Q: What is the target, and where does the binder sit on it? These are the starting sequences.

Target: MVEHKDNITGTITLCFDTPLGLDVDATHKSDVDQLRVNGRKLVEITNFATKGTFNNKRIMASFAHIAFIYARYIHGCTDFVIEVKPSSHYYEKMLEFRRCSKEKLCTWRKKDEMSVLLCLDLDHMGKQIGKFGGSLQPPPGEKSLYPYFFSKQDEIGITNRLKQG

Starting nanobody: QVQLQESGGGLVQAGGSLRLSCAASGRISSSFRMGWFRQAPGKEREFVTAIKWSDGSTNYADSVKGRFTISRDNAKNTAYLQMNSLKPEDTAVYYCAGKQKVPIGDLGKSGYWGQGTQVTVSS

Modelled complex:
């Protein structure tokens, strides 16, 4: 049975780093290993398809905030990592990821595609959430998603519910 | 929810071979990775080997390279660890481990462990 859907939405997915490795190791292993040697506790995220998910800032901010709670407060991670196309600037602009590799050819795919590794320090993310989260309106000139993140009160409640299982 | 069932341990003389199996049940995605860790009495758990489910690529600890081989059977959702040229220092409880990417809504569990299988290598 085949079914067509016009408004497919995805979710953010996480994979916590262990010696079993991460998908970003396929292309960016040397950069990822440098983070590991420097004591960084990594969690890999993937974005879902471009089917309008990033058109809703509140929804994307909510997913990103829940991912942050799991990564930072529950699992004690220090950085998000994600592999993106070099032309993709969304994560850098909206969540303040930074490039932590050169562009490299993705050798595990059928087509030649360049990719770049992005990193987000979760201490920086926590500071931005604390500064902007729970805003009724974004401050003038603020271009990131951080004003759309949960308030500190909501973050505490969500954290408690996630720790209870 | 993924469950891991291990088998294949036992007692073997130095120079001998054993094969461990680890069967995964439950929801397995293409992002699944599986492997083994081991823990000798009084020591910390250490990485042995891993295999990526999607393409079969492998990774080995230096102490076992050339002696151990990991493989997979995707149809059975099972990984195998062939251990050859065993030494007394390979004696440990071997734990199968797995992980995969999980959506935010399913973040109750991201890593999985088997019950452990004793491997004893006598001199």
């Amino acid at each position: 049975m085949v079914e067509h859907k016009d408004n497919i939405t995805g979710t953010i997915t996480l994979c916590f780093d262990t010696p079993l490795g991460l998908d970003v190791d396929a292309t960016h292993k040397s950069d990822v290993d440098q983070l590991r040697v420097n004591g960084r506790k990594l969690v890999e995220i993937t974005n879902f398809a471009t089917k309008g998910t990033f058109n809703n800032k509140r929804i994307m901010a909510s997913f990103a905030h829940i991912a942050f709670i799991y990564a930072r407060y529950i699992h004690g991670c220090t950085d998000f990592v994600i592999e993106v196309k070099p032309s993709s600037h969304y994560y850098e602009k909206m969540l303040e990821f930074r490039r932590c590799s050169k562009e490299k050819l993705c050798t595990w795919r059928k087509k030649d595609e360049m990719s770049v590794l992005l990193c987000l320090d979760l201490d920086h993310m926590g500071k931005q959430i604390g500064k902007f989260g729970g805003s009724l309106q974004p401050p003038p000139g603020e271009k990131s998603l951080y004003p759309y993140f949960f308030s500190k009160q909501d973050e505490i409640g969500i954290t408690n519910r996630l720790k209870q299982g | 929810q993924v469950q891991l069932q291990e088998s294949g341990g036992g007692l073997v003389q130095a120079g001998g071979s054993l094969r461990l199996s680890c069967a995964a049940s439950g929801r397995i995605s293409s992002s699944f990775r599986m492997g083994w860790f081991r823990q000798a009495p009084g020591k910390e758990r250490e990485f042995v080997t891993a295999i990526k489910w999607s393409d079969g690529s492998t990774n080995y600890a230096d102490s076992v390279k050339g002696r151990f081989t990991i493989s997979r059977d995707n149809a059975k959702n099972t990984a195998y660890l062939q251990m050859n040229s065993l030494k007394p220092e390979d004696t440990a409880v071997y734990y199968c481990a797995g992980k995969q990417k999980v959506p935010i809504g399913d973040l109750g569990k991201s890593g999985y462990w088997g019950q452990g299988t004793q491997v004893t290598v006598s001199s």

A: The target is a Sulfurirhabdus autotrophica protein containing an N-acyl amino acid synthase FeeM catalytic core domain. The site comprises the target's T11 to F16 strand, the following loop through L22, nearby T46, and helical residues including D23, I66, A67 and Y70. Numbering is sequential along each chain, with no antibody scheme. All structures and binding outcomes here are computed, not measured.

Q: Can the K99->L/V102->L/P103->Y mutant out-bind the starting nanobody?

A: No, it is predicted to fall far short. In the starting CDR3, K99 rests against target C15 and L20 and hydrogen-bonds to T18 and the backbone of F16 and G21. Binder V102 pairs backbones with target L14, and binder P103 touches target T13. The mutant has no reliable placement. Leucine cannot replace lysine's side-chain hydrogen bonds, a plausible cause, but the mutations cannot be judged separately.

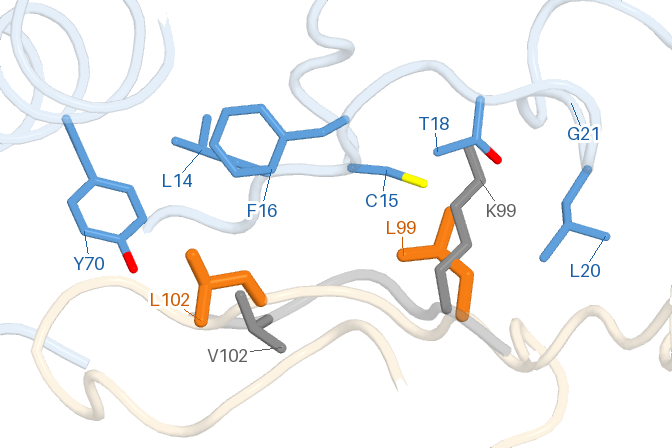
K99->L and V102->L near target L14, F16, T18 and G21, with old side chains gray, new ones orange and target residues blue. Dashes in these pictures mark polar contacts in a single prediction; some don't hold up in repeat predictions, and the text doesn't count them.

Q: Is A97->V/K101->L/G108->L worth pursuing for binding?

A: No, its predicted binding is much worse than the start's, and its position is uncertain. Binder A97 and G108 originally just graze target L20 and Y70, respectively, while binder K101 contacts target C15 and T46 and forms salt bridges with D23 and E44. Added bulk or lost charge could be responsible.

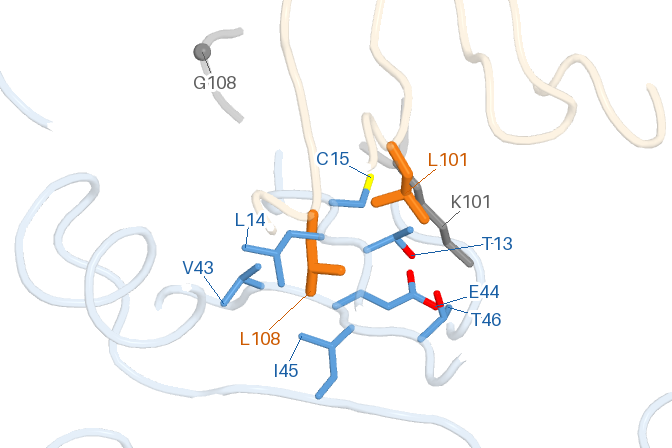
K101->L and G108->L, overlaid on the earlier design's pose, with target C15, E44 and T46.

Q: Any binding benefit from S31->N?

A: None, it is a large predicted liability against the start. Binder S31, in CDR1, has no consistent target contact, yet the somewhat larger asparagine leaves no dependable binding arrangement. The contacts do not explain this.

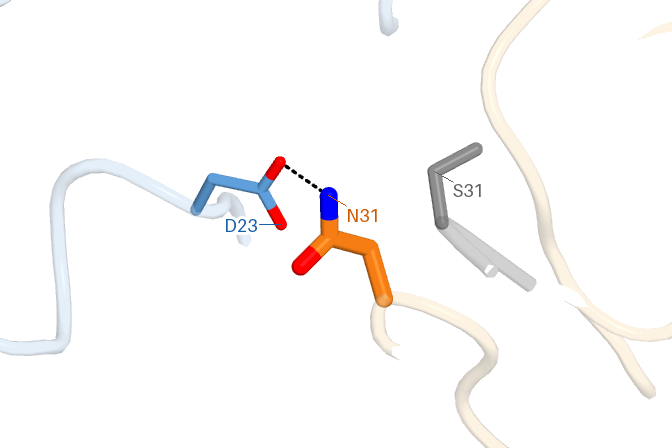
S31->N, shown with target D23.

Q: Would L107->F hurt the starting binder's grip?

A: Yes, it is expected to weaken binding greatly. Binder L107, in CDR3, lies against target L14 and Y70, whereas the mutant cannot be placed with confidence. Phenylalanine is also hydrophobic, so the trouble may be its larger, rigid ring.

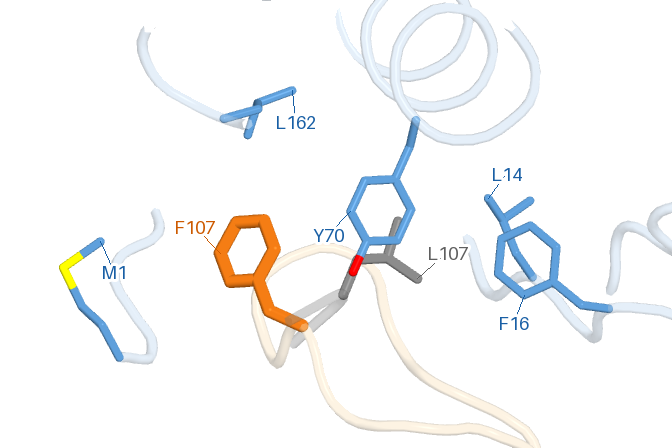
L107->F among target L14, F16, Y70 and L162.

Q: How does K99->Q/I104->L/L107->G fare against the start?

A: It fares far worse in the prediction, with no convincing docked position. Binder I104 originally pairs backbones with target I12 and nestles among I12, L14, I66 and A67. The mutant changes that side chain's branching, removes binder K99's charge beside the target loop and deletes the side chain at 107. Any of these might matter.

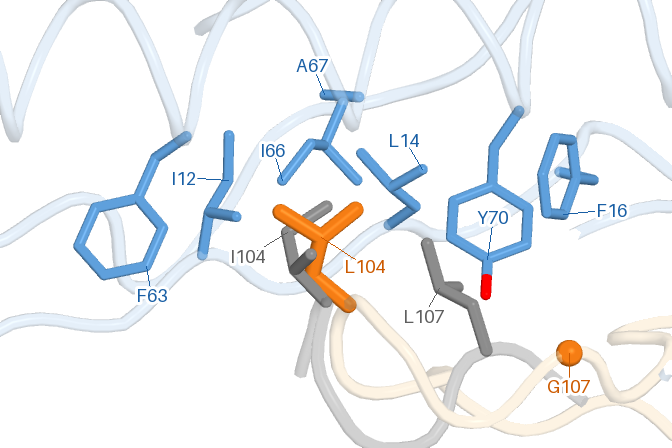
I104->L and L107->G with target I12, L14, I66, A67 and Y70.

Q: Can P103->L out-bind the start?

A: Yes, it is predicted to, and it becomes the best design so far. The proline touches target T13, whereas the leucine leans on target T11. Binder K101 also gains packing against target T13 and loses it against D23. Replacing proline may let CDR3 settle more comfortably along the target strand.

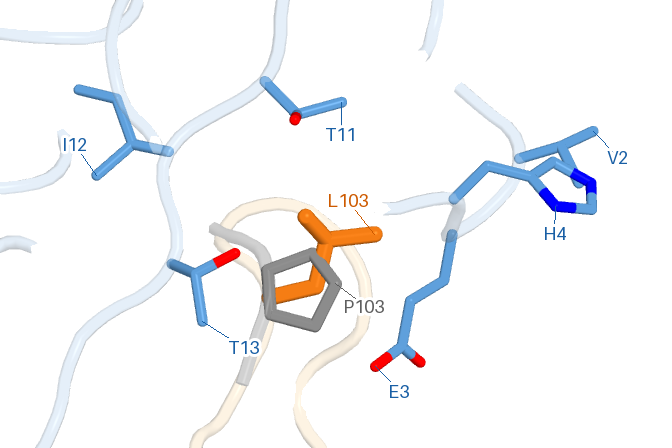
P103->L beside target T11, I12 and T13.

Q: Is adding S30->T worth pursuing?

A: Not for binding, which is predicted to be about unchanged. Neither serine nor threonine at this CDR1 position keeps a target contact, so the extra methyl group probably has nothing to engage. Binder S30 stays.

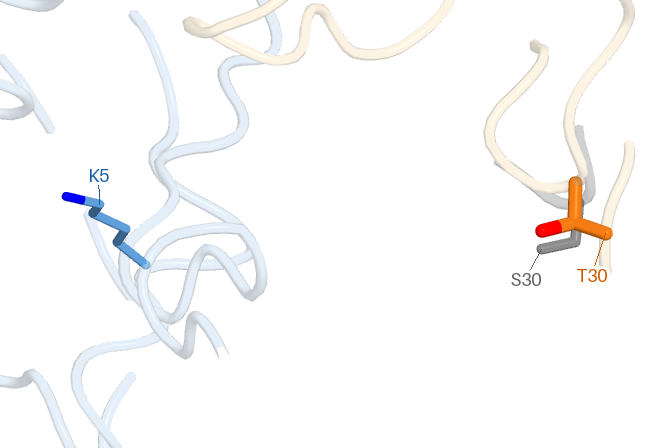
S30->T, shown with target K5.

Q: Any benefit from L103->D?

A: Yes, a predicted benefit, making this the best design so far. Leucine's packing against target T11 gives way to a hydrogen bond with the same residue. Threonine offers a hydroxyl as well as a methyl, which may be why a polar partner suits it.

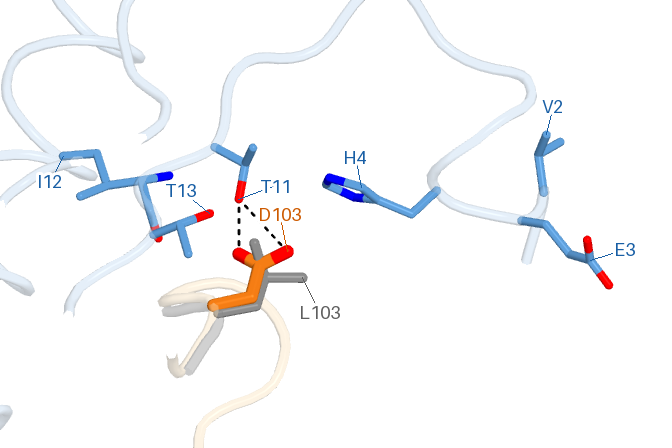
L103->D beside target T11, I12 and T13.

Q: Would L107->V hurt that design's grip?

A: No, predicted binding holds about steady. Both leucine and valine touch target Y70, suggesting that a smaller aliphatic group suffices. Elsewhere, binder D103 gains a hydrogen bond to target T13, while binder K99 loses its bond to target T18. The mutation is not carried forward.

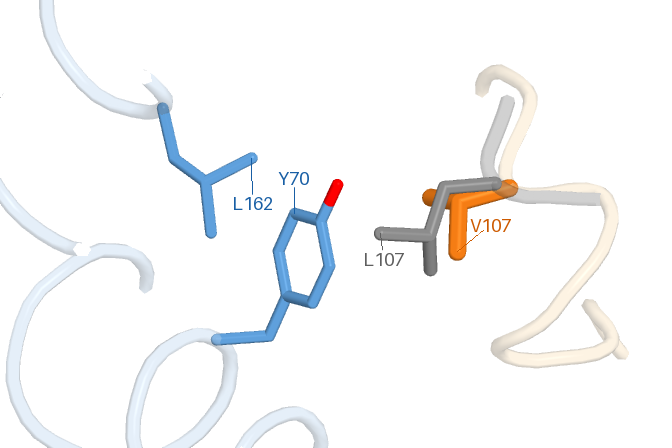
L107->V with target Y70 and L162.

Q: How does D106->Y compare with the best design so far?

A: It is predicted to fare far worse. Binder D106 has no lasting target contact, yet the mutant lacks a trustworthy placement. An effect on CDR3's shape is possible, but the contacts offer no explanation.

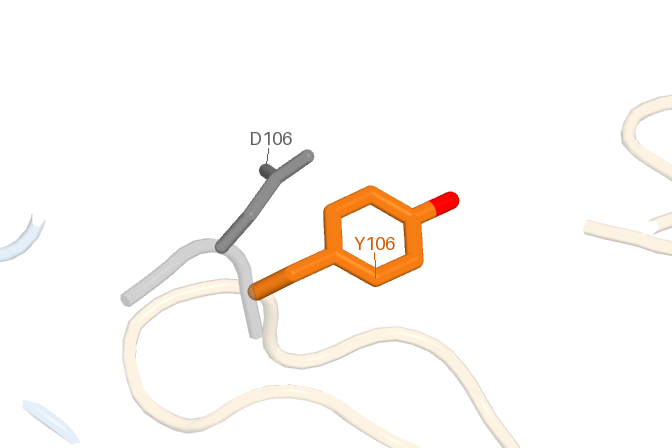
D106->Y, with no target residue near enough to draw.

Q: Can R33->K/I104->Y/L107->Y out-bind the best design so far?

A: No, it falls far short in the prediction, and its pose is unresolved. Binder R33, in CDR1, lies along the target loop, hydrogen-bonding to the backbone of L20 and L22 and forming a salt bridge with D23. Lysine keeps the charge but lacks arginine's broad hydrogen-bonding group. The tyrosines may also crowd the hydrophobic surface around target I12, F63, I66 and Y70 that binder I104 and L107 cover. No single cause is isolated.

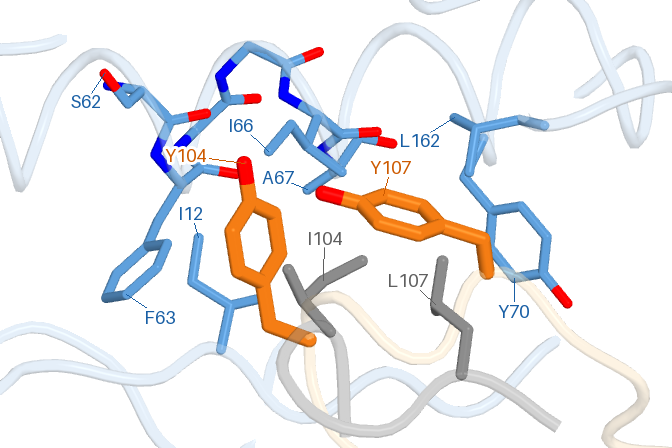
I104->Y and L107->Y, overlaid on the earlier design's pose, with target I12, F63, I66 and Y70.

Q: Is S110->L worth pursuing?

A: No, its modelled binding is much worse than that of the best design so far. Binder S110, in CDR3, only brushes target F16. Leucine packs against that ring, and binder D103 gains a hydrogen bond to target T13. These apparently helpful contacts do not account for the loss.

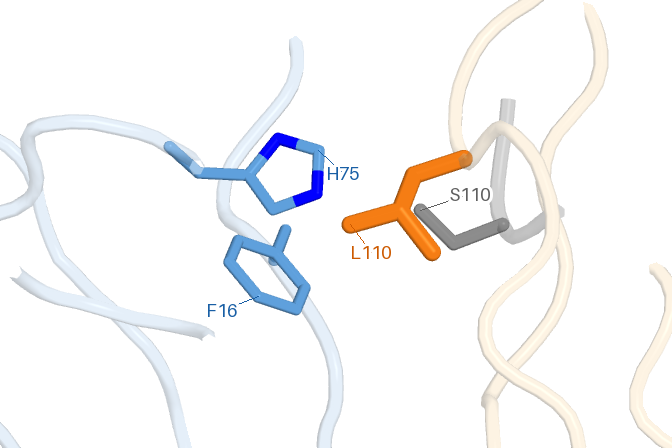
S110->L with target F16 and H75.

Q: Any benefit from M34->I/K101->A/D103->Y?

A: Yes, predicted binding improves, and all three mutations join the best design so far. Binder position 34, in CDR1, only skims target L20 before and after. Alanine at 101 keeps contact with target C15 but gives up T13, T46 and the D23 salt bridge. Tyrosine at 103 trades the hydrogen bond to target T11 for packing against T13, and binder R33 gains a hydrogen bond to the backbone of target G21. The lysine's salt bridge is thus dispensable in this combination, though no mutation can take sole credit.

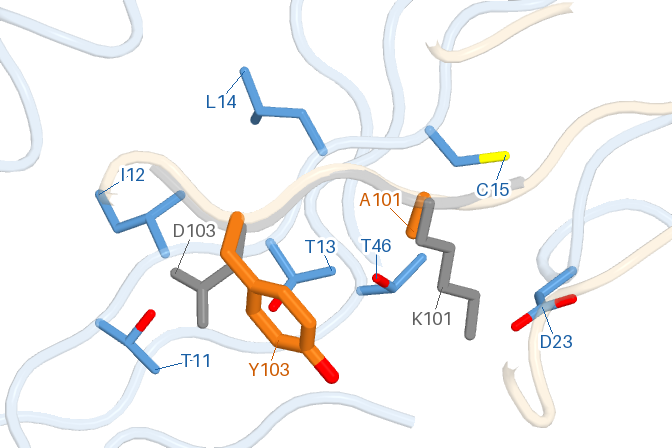
K101->A and D103->Y with target T11, T13, C15, D23 and T46.

Q: Would D106->Y hurt the grip in this new background?

A: Yes, it is expected to weaken binding, so binder D106 stays. Neither residue holds a steady target contact, but binder R33 loses its hydrogen bond to the backbone of target G21. The effect is presumably indirect.

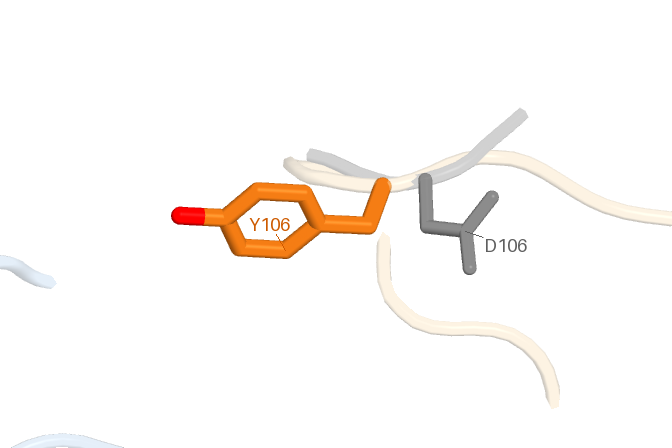
D106->Y, with no target residue within drawing distance.

Q: How does L107->F fare against the best design so far?

A: It fares worse in the prediction and is not kept. Leucine contacts target Y70 and L162, while phenylalanine keeps L162 but exchanges Y70 for I66. Since valine retains Y70 and is tolerated in an earlier background, this spot seems to prefer an aliphatic side chain against that tyrosine.

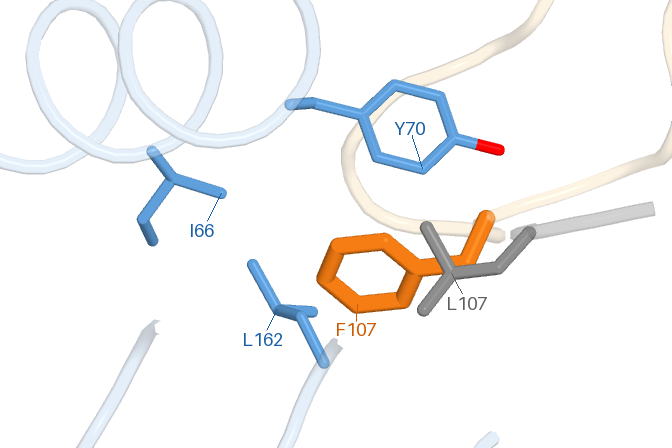
L107->F with target I66, Y70 and L162.

Q: Which design comes out best overall?

A: The one carrying M34->I/K101->A/P103->Y relative to the start. Its predicted binding is far better than the starting nanobody's, although the modelled interface is only moderately confident.

Final nanobody: QVQLQESGGGLVQAGGSLRLSCAASGRISSSFRIGWFRQAPGKEREFVTAIKWSDGSTNYADSVKGRFTISRDNAKNTAYLQMNSLKPEDTAVYYCAGKQAVYIGDLGKSGYWGQGTQVTVSS

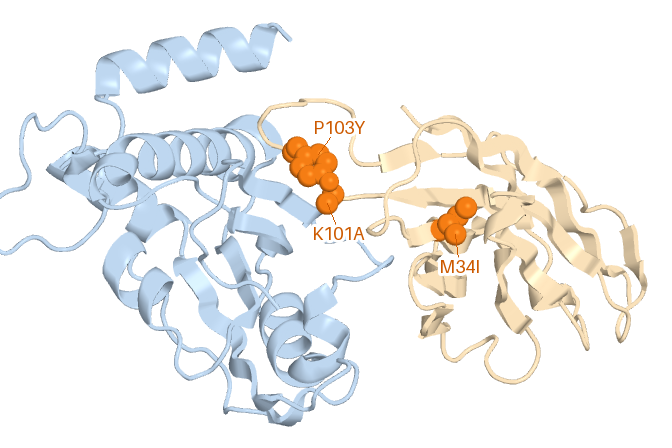
The whole final complex, with the target pale blue, the binder pale orange and side chains that differ from the start as orange spheres.

Q: What does this target want from a binder?

A: The predictions favor a CDR3 running along the target strand, with binder V102 and I104 pairing backbones with target L14 and I12. Aliphatic side chains at binder 104 and 107 cover the adjoining hydrophobic surface. Binder R33 and K99 donate hydrogen bonds to the backbone in and beside the target loop, and binder R33 and K52 supply positive charge for target D23. Binder F37, F47 and A50 give target P19 and L20 a nonpolar seat. Most of these roles are inferred from contacts rather than isolated mutations.

The predicted gains all involve binder 103, where leucine improves on proline and aspartate on leucine, while tyrosine does better still in company with I34 and A101. The predictions argue against phenylalanine at binder 107, leucine at 110, asparagine at 31 and tyrosine at 106, even though positions 31 and 106 make no steady target contact. They also disfavor the combinations that replace binder R33, K99 or I104.